The target is a winged helix-turn-helix DNA-binding family protein from Burkholderiaceae.

Target sequence: MQTVHAEGMHRADIKALIYKKGQTMSGIARTFGISESSVRNALIRPVLSGELAISEFVEVPPHKLWPERWTVDGRRIRPRYRHKYIGAETGPVR

Starting binder sequence: SPEEEEREEAFERMIEKVADLFNALSASSLSAEQIDAILNAERAKVRAQFGGHPDELKEGIEQLRAIGAVLLRRQ

Folding the sequences together gives this model.
């Protein structure tokens, strides 16, 4: 059994939670009026729109999904994006 | 170029602003109408600032739409 990360859920566990609720990434995207890529990308990097959509859909507070992105009282931590990056569309955390 | 760097910094400030707006509006007692007016004003600013830059515009509008959908559902 793999050691649990101290900082939240693995993306595979979040995906499993979505599928156990009977939905797909495209279904969540449609429900919230956002792109499917925003939902998928939220699993790998800070994407506020996808995080909100996933959290609302699976009915799990966002700090339990991504404790490094959300405080326990439900405030969004500003994304860390002032690192150097190569391209505009693939640079900042999103 | 200096202009492109300023635009990238402006975009990052806008993304930070959207997170700040979500936090502030979540903690507020504002009505749905007041929340919608604030988000509409912010969308207009994004369009004015990023109208010639379709990827930044799309991202900013999508994030404002997502926070709006959540905030208004909680009314």
């Amino acid at each position: 059994m793999q050691t649990v990360h101290a900082e939240g859920m693995h993306r595979a566990d979040i995906k499993a939670l979505i599928y156990k609720k009977g939905q797909t990434m495209s279904g969540i995207a449609r429900t919230f009026g956002i792109s499917e890529s925003s939902v998928r990308n939220a699993l790998i990097r800070p994407v506020l729109s996808g995080e909100l959509a996933i959290s609302e859909f699976v009915e799990v507070p966002p700090h339990k999904l991504w404790p490094e992105r959300w405080t326990v009282d439900g405030r969004r931590i500003r994304p860390r994006y002032r690192h150097k990056y190569i391209g505009a569309e693939t640079g900042p955390v999103r | 170029s200096p202009e492109e760097e300023e635009r990238e910094e402006a975009f990052e400030r806008m993304i930070e602003k959207v997170a700040d707006l979500f936090n502030a509006l979540s903690a507020s007692s504002l009505s749905a109408e007041q929340i919608d007016a604030i988000l509409n004003a912010e969308r207009a600013k994004v369009r004015a600032q990023f109208g010639g830059h379709p990827d930044e515009l799309k991202e900013g509008i999508e994030q404002l739409r997502a926070i709006g959908a959540v905030l208004l559902r909680r009314q």

All structures here are generated by a model, and every effect on binding is computed from them rather than measured.

The first variant makes two mutations in the starting binder, E16A in helix 1 and A66I in helix 3. E16 lies against the target's R78, and A66 against its S49. The predicted takeaway for this pair is that binding holds steady. A16 still meets R78, and I66 reaches the target's F32, I34, S49 and L52, but binder V70 loses touch with L52. The isoleucine may redistribute packing more than add to it. The starting design remains the template, the best design so far and the base for the next variant.

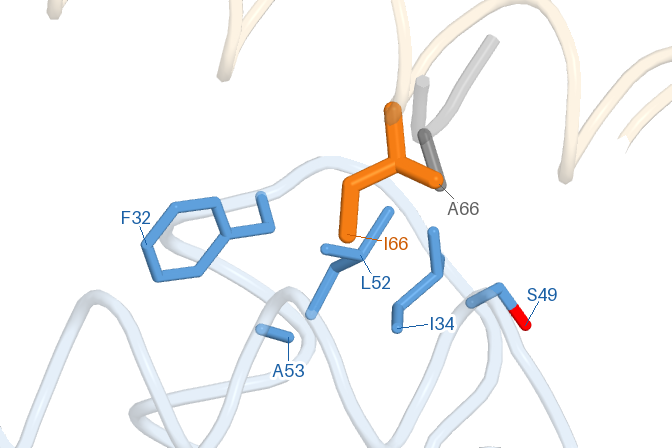
A66I beside target F32, I34, S49 and L52, with the old side chain gray, the new one orange and target residues blue. Dashes in these pictures mark polar contacts in a single prediction; a bond that most other predictions lack is treated as absent in the text.

R65T and V70I both fall in helix 3, where R65 rests on the target's G33 and V70 on its L52 and E56. This variant should bind the target far more tightly than the template. T65 keeps the G33 contact, while I70 adds target F32 to the valine's partners. In helix 1, binder E12 gains a salt bridge to target R82, and binder A19 meets target L48. Isoleucine's extra carbon plausibly fills hydrophobic space between F32 and L52, though this comparison alone cannot separate the mutations. Both enter the template.

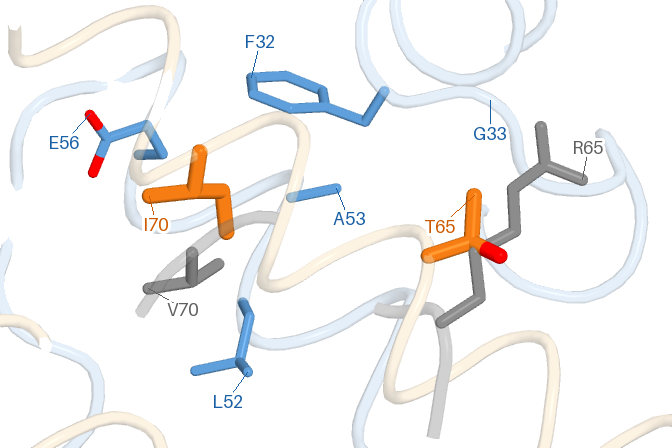
V70I and R65T with target F32, G33, L52 and E56.

Q63A shortens a helix 3 residue that contacts the target's L48 and S49 and hydrogen-bonds to the S49 backbone. Under Q63A, predicted affinity for the target goes up. Alanine gives up the hydrogen bond but still touches both residues, and binder K58 gains hydrogen bonds to target S35 and S37. A small side chain probably lets the helix seat more comfortably, which can outweigh a polar contact. Q63A is carried forward.

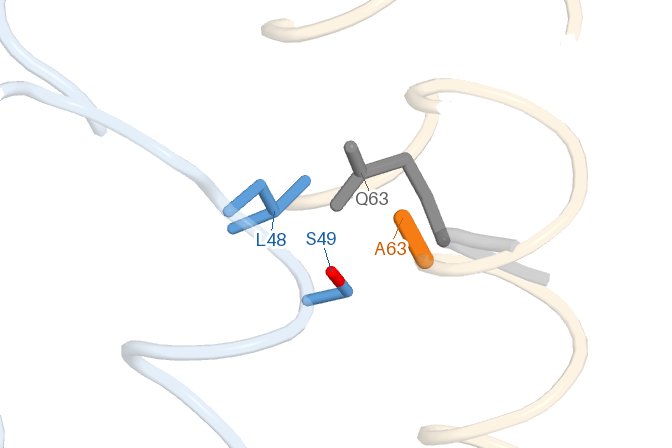
Q63A next to target L48 and S49.

The next variant pairs D20E in helix 1 with K58Y in helix 3. D20 forms a salt bridge with the target's R75, and K58 hydrogen-bonds to its loop serines S35 and S37. Following these mutations, the modelled complex is about equally stable. E20 has no lasting target contact, Y58 bonds only to S35, and binder E12 no longer lies against target R78. The lost interactions may be worth little because water competes for polar groups. The template is unchanged.

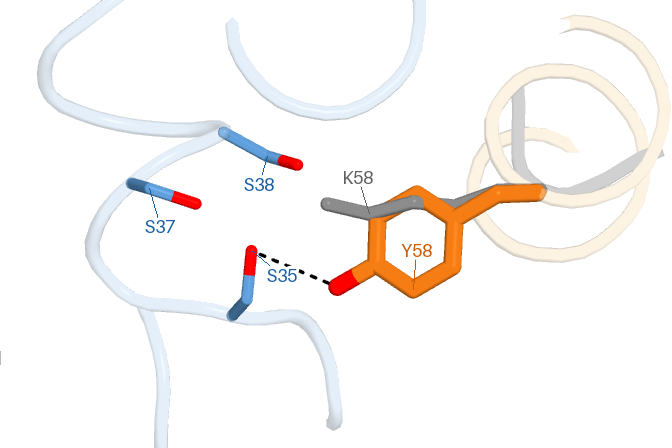
K58Y near target S35, S37 and S38.

I61E puts a charge in place of a hydrophobic helix 3 residue that has no consistent contact with the target. For I61E, the takeaway is that predicted binding stays level. Glutamate finds no partner either, although binder I15 now touches target R76. Position 61 seems to lie outside the binding face, and the template keeps isoleucine.

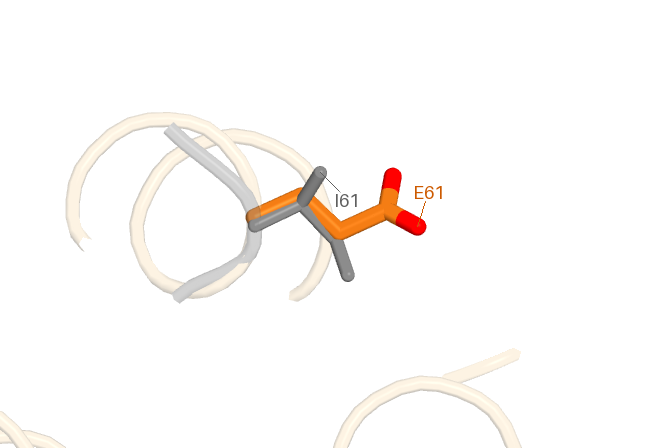
I61E, with no target residue close enough to draw.

E8Q removes the charge from a helix 1 residue that only grazes the target's K84. The E8Q variant should bind about as well as the template. Q8 makes no persistent target contact, suggesting that the glutamate's attraction to the lysine is too loose to matter. The mutation is not kept.

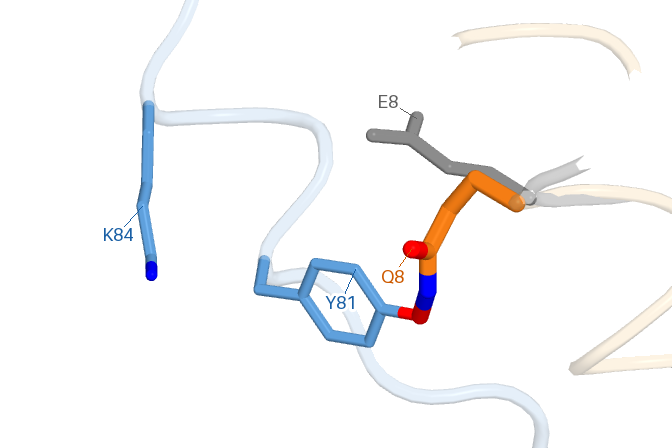
E8Q with target Y81 and K84.

A69S adds a hydroxyl where helix 3 leans on the target's F32. Under A69S, computed affinity holds steady. Serine preserves that contact and adds a hydrogen bond to the F32 backbone. The bond may only repay the cost of taking the hydroxyl out of water, and alanine stays in the template.

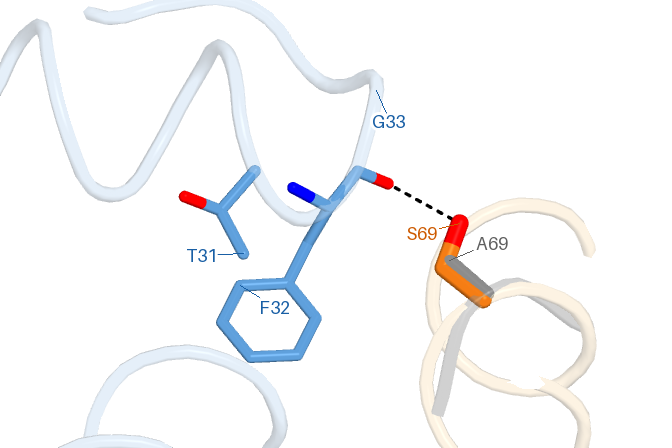
A69S beside target T31, F32 and G33.

E9Q and R13Y neutralize opposite charges on helix 1. E9 forms a salt bridge with the target's R78, which R13 merely brushes. Following the double mutation, the complex is predicted to be about as stable as before. Neither new residue holds on to the target. The E9 bridge may be dispensable because other binder glutamates lie near R78, or removing R13's positive charge may offset its loss. Neither mutation is retained.

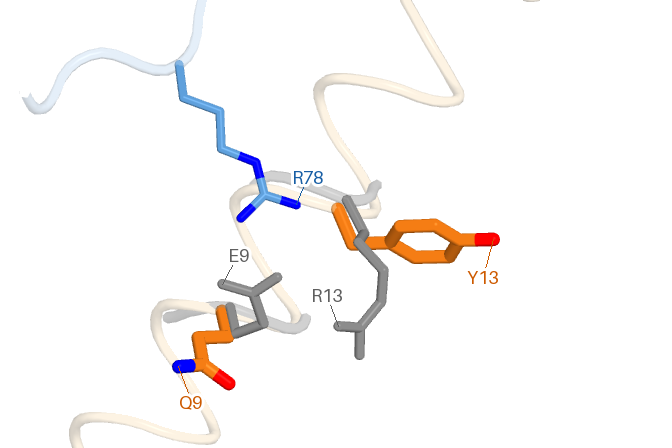
E9Q and R13Y with target R78.

T65R restores the starting arginine at a binder position where threonine touches the target's G33. Here the takeaway is that expected binding is essentially unchanged. Arginine contacts G33 and hydrogen-bonds to its backbone, while binder E62 loses its bond to target S49. Since undoing R65T has no apparent cost, V70I is the likely source of the large gain the two made together. The template keeps T65.

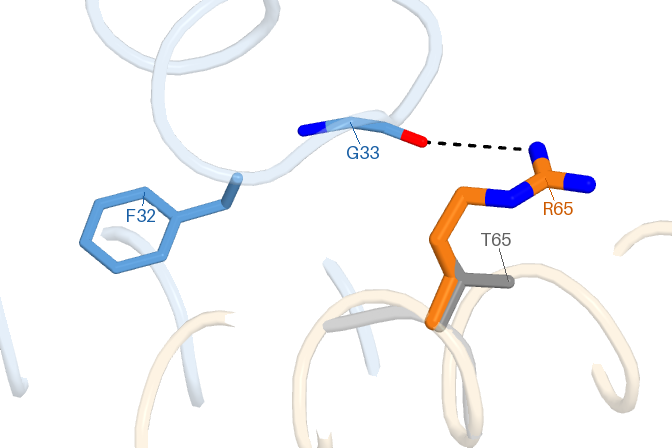
T65R alongside target F32 and G33.

R13S trims the helix 1 arginine that makes glancing contact with the target's R78. This variant should hold the target about as tightly as the template does. Serine's contact with R78 is just as faint, and binder I15 picks up target R76. Removing a positive charge near a target arginine might seem helpful, but any repulsion appears too weak to count. R13 stays.

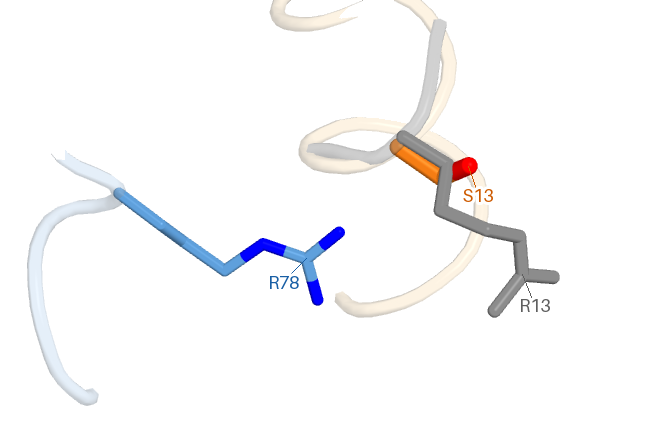
R13S near target R78.

E12L replaces a helix 1 glutamate that lies along the target's R78 and P79 and forms a salt bridge with its R82. Under E12L, modelled affinity stays about the same. Leucine loses the bridge but still covers R78 and P79. Nonpolar contact may be the main contribution here, or leucine's greater hydrophobicity may compensate for the missing charge. The template retains E12.

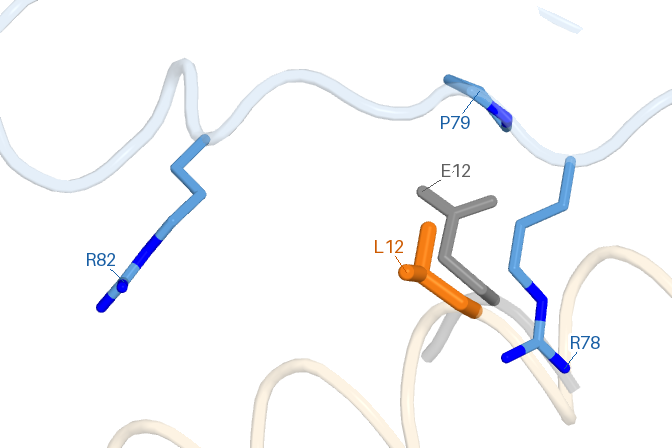
E12L with target R78, P79 and R82.

A19F introduces an aromatic ring where helix 1 meets the target's L48, W70 and R76. The takeaway for A19F is no real change in predicted binding. Phenylalanine keeps L48 and W70 and trades R76 for target L52, while binder E12 and I15 take up contact with R76. However, binder V18 leaves L48, and binder N23 and E62 lose hydrogen bonds to target G74 and S49, respectively. The ring seems to fit at its neighbors' expense, and it is not adopted.

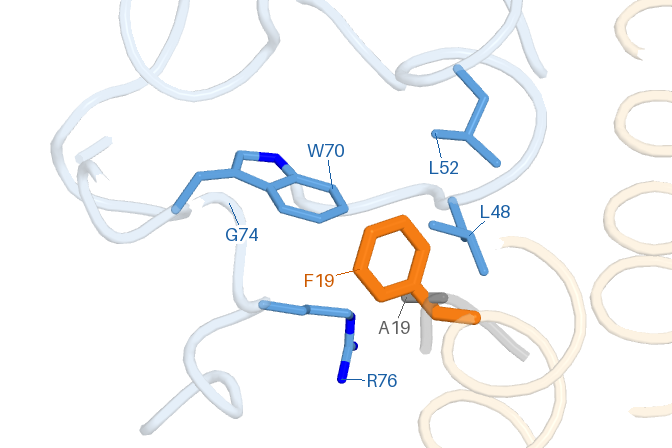
A19F among target L48, L52, W70 and R76.

D36I changes a residue in the binder's helix 2 that has no sustained contact with the target. The D36I variant should match the template in binding strength. Isoleucine also stays clear of the target, which probably accounts for the outcome. Binder E16 loses its salt bridge to target R78, a change that the contacts at position 36 do not explain. The template stands.

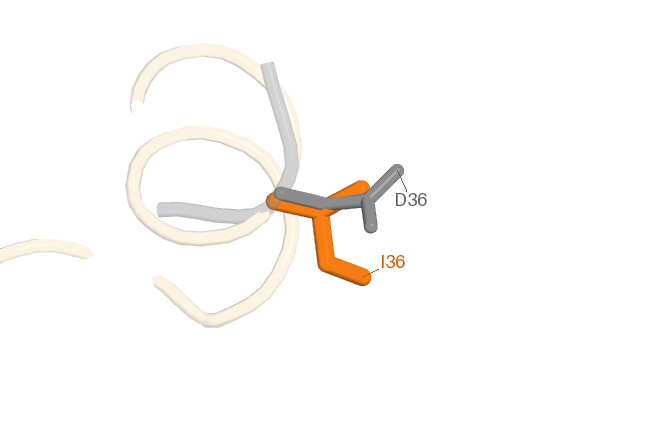
D36I, with no target residue near enough to be shown.

E16W and A66W place a tryptophan on each of helices 1 and 3. E16 lies against the target's R78 and forms a salt bridge with it, while A66 lightly touches target F32, I34 and S49. Following these mutations, the predicted complex is far less stable. W16 contacts R78 and target P79, bonding to the proline's backbone, and W66 presses on target F32, I34, S49 and A53. The binder shifts, making new contacts through F11, I15 and D20 but losing its E9 bridge to R78 and its E12 packing. The bulky rings probably force a poorer overall fit, though neither can be blamed alone. Both are discarded.

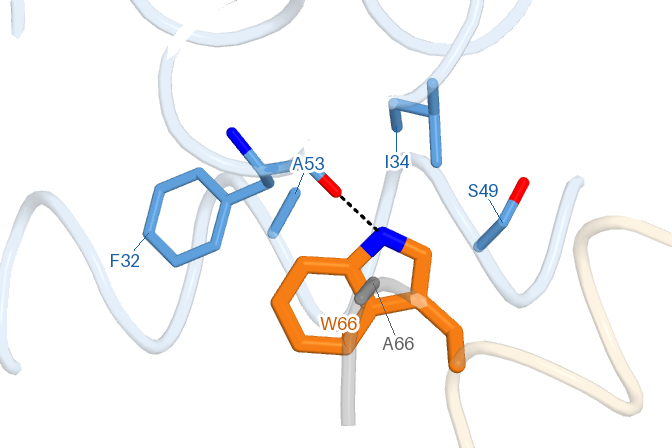
A66W with target F32, I34, S49 and A53.

A19I puts a branched side chain at the helix 1 site facing the target's L48, W70 and R76. In the prediction, the takeaway for A19I is that binding holds level. Isoleucine keeps the same partners, binder E59 gains a hydrogen bond to the L48 backbone, and binder E12 loses target P79. As with phenylalanine, the site appears to accept extra bulk without rewarding it, so alanine remains.

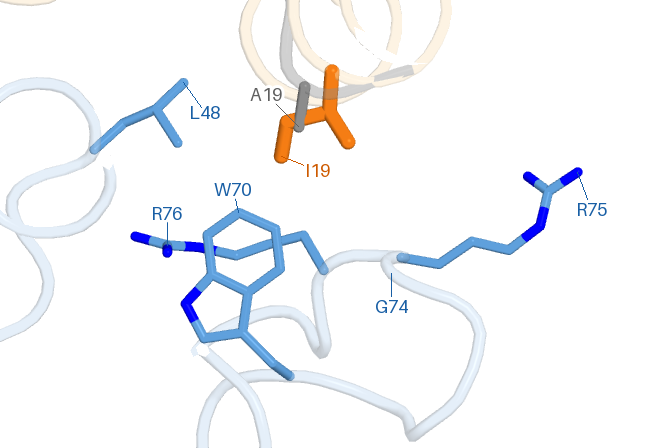
A19I beside target L48, W70 and R76.

E62P and R74D alter two charged residues in helix 3. E62 rests on the target's I34 and hydrogen-bonds to its S35, S38 and S49, including the S35 backbone. R74 lies against target E56 in a salt bridge. This variant should bind less tightly than the template. Proline only skims I34 and S49, D74 has no stable partner, and binder K58 loses its serine bonds. Binder R73 leaves target T31 and pairs with E56. Proline cannot replace the glutamate's hydrogen bonds and may distort the helix, while aspartate brings a like charge toward E56. Either or both could explain the decline, and neither is kept.

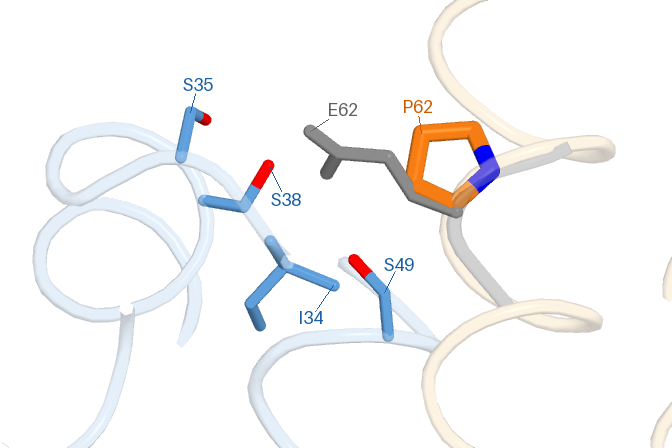
E62P with target I34, S35, S38 and S49.

F22H in helix 1 comes with A63F in helix 3. F22 contacts the target's L52, and A63 sits against its L48 and S49. Under this pair, predicted affinity goes down sharply. H22 makes no lasting contact, F63 meets L48 and L52, and the binder moves on the target. Its V18 and A19 come away from L48, and its N23 loses the backbone bond to target G74. Crowding at position 63 would agree with the benefit of Q63A, but losing the hydrophobic F22 contact could matter as much. The template is left as it is.

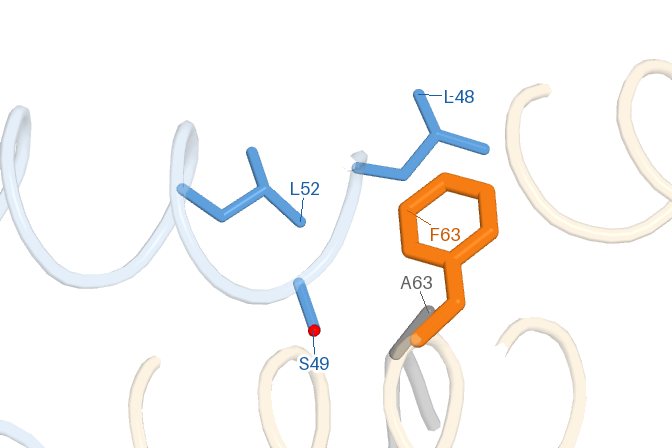
A63F next to target L48, S49 and L52.

R13E reverses the charge of the helix 1 residue at the fringe of the target's R78. Following R13E, the complex is expected to be about equally stable. Glutamate scarcely reaches R78 and forms no salt bridge. Together with the tyrosine and serine variants, this suggests that position 13 is too peripheral for its chemistry to matter. The mutation is not carried forward.

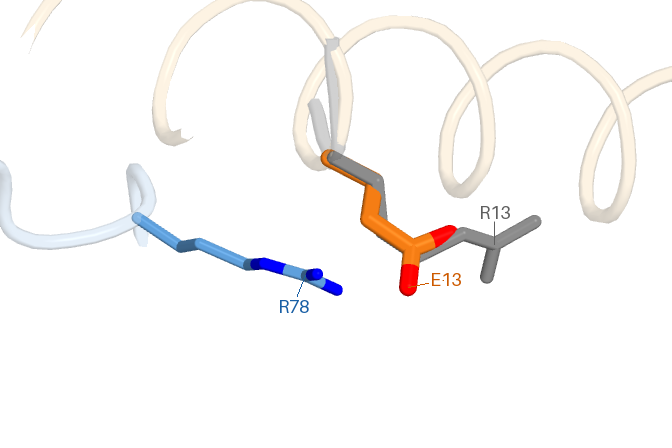
R13E with target R78.

The best design overall carries Q63A, R65T and V70I, and it is predicted to bind far better than the start, with a confidently modelled interface.

Final binder sequence: SPEEEEREEAFERMIEKVADLFNALSASSLSAEQIDAILNAERAKVRAQFGGHPDELKEGIEALTAIGAILLRRQ

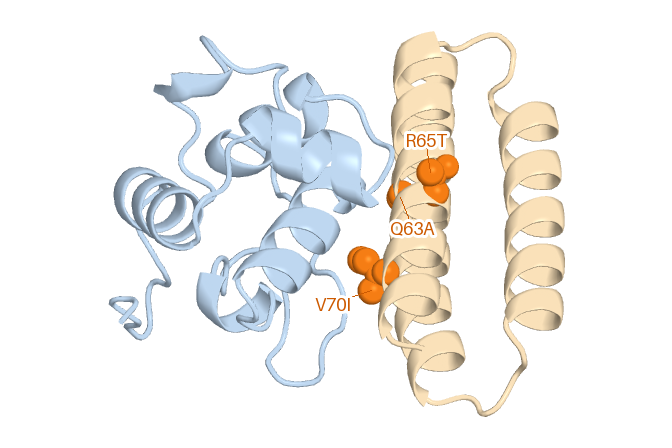
The whole final complex, with the target pale blue, the binder pale orange and the side chains changed by Q63A, R65T and V70I as orange spheres.

The predictions favor a binder whose helices 1 and 3 cover the target's hydrophobic F32, L48 and L52 with side chains of well-matched size. The clearest preferences on the binder are isoleucine over valine at 70, reaching both F32 and L52, and alanine over glutamine at 63, against L48 and S49. Binder I15, V18, A19, F22 and I67 complete this nonpolar surface. At its edge, the models support keeping binder E62 for the target's serines and binder R74 for its E56, although the evidence for these two, as for F22, comes from paired mutations.

Acidic residues on helix 1 complement the target's R75, R78 and R82, but individual salt bridges there appear expendable. Binder positions 8, 13, 36, 61, 65 and 69 tolerate the substitutions tried, and position 19 takes larger hydrophobic residues without predicted gain. The combinations to avoid are tryptophans at 16 and 66, an aromatic ring at 63 with histidine at 22, and proline at 62 with an acid at 74. Against this target, the predictions favor a close, uncrowded hydrophobic fit over added bulk or an extra hydrogen bond.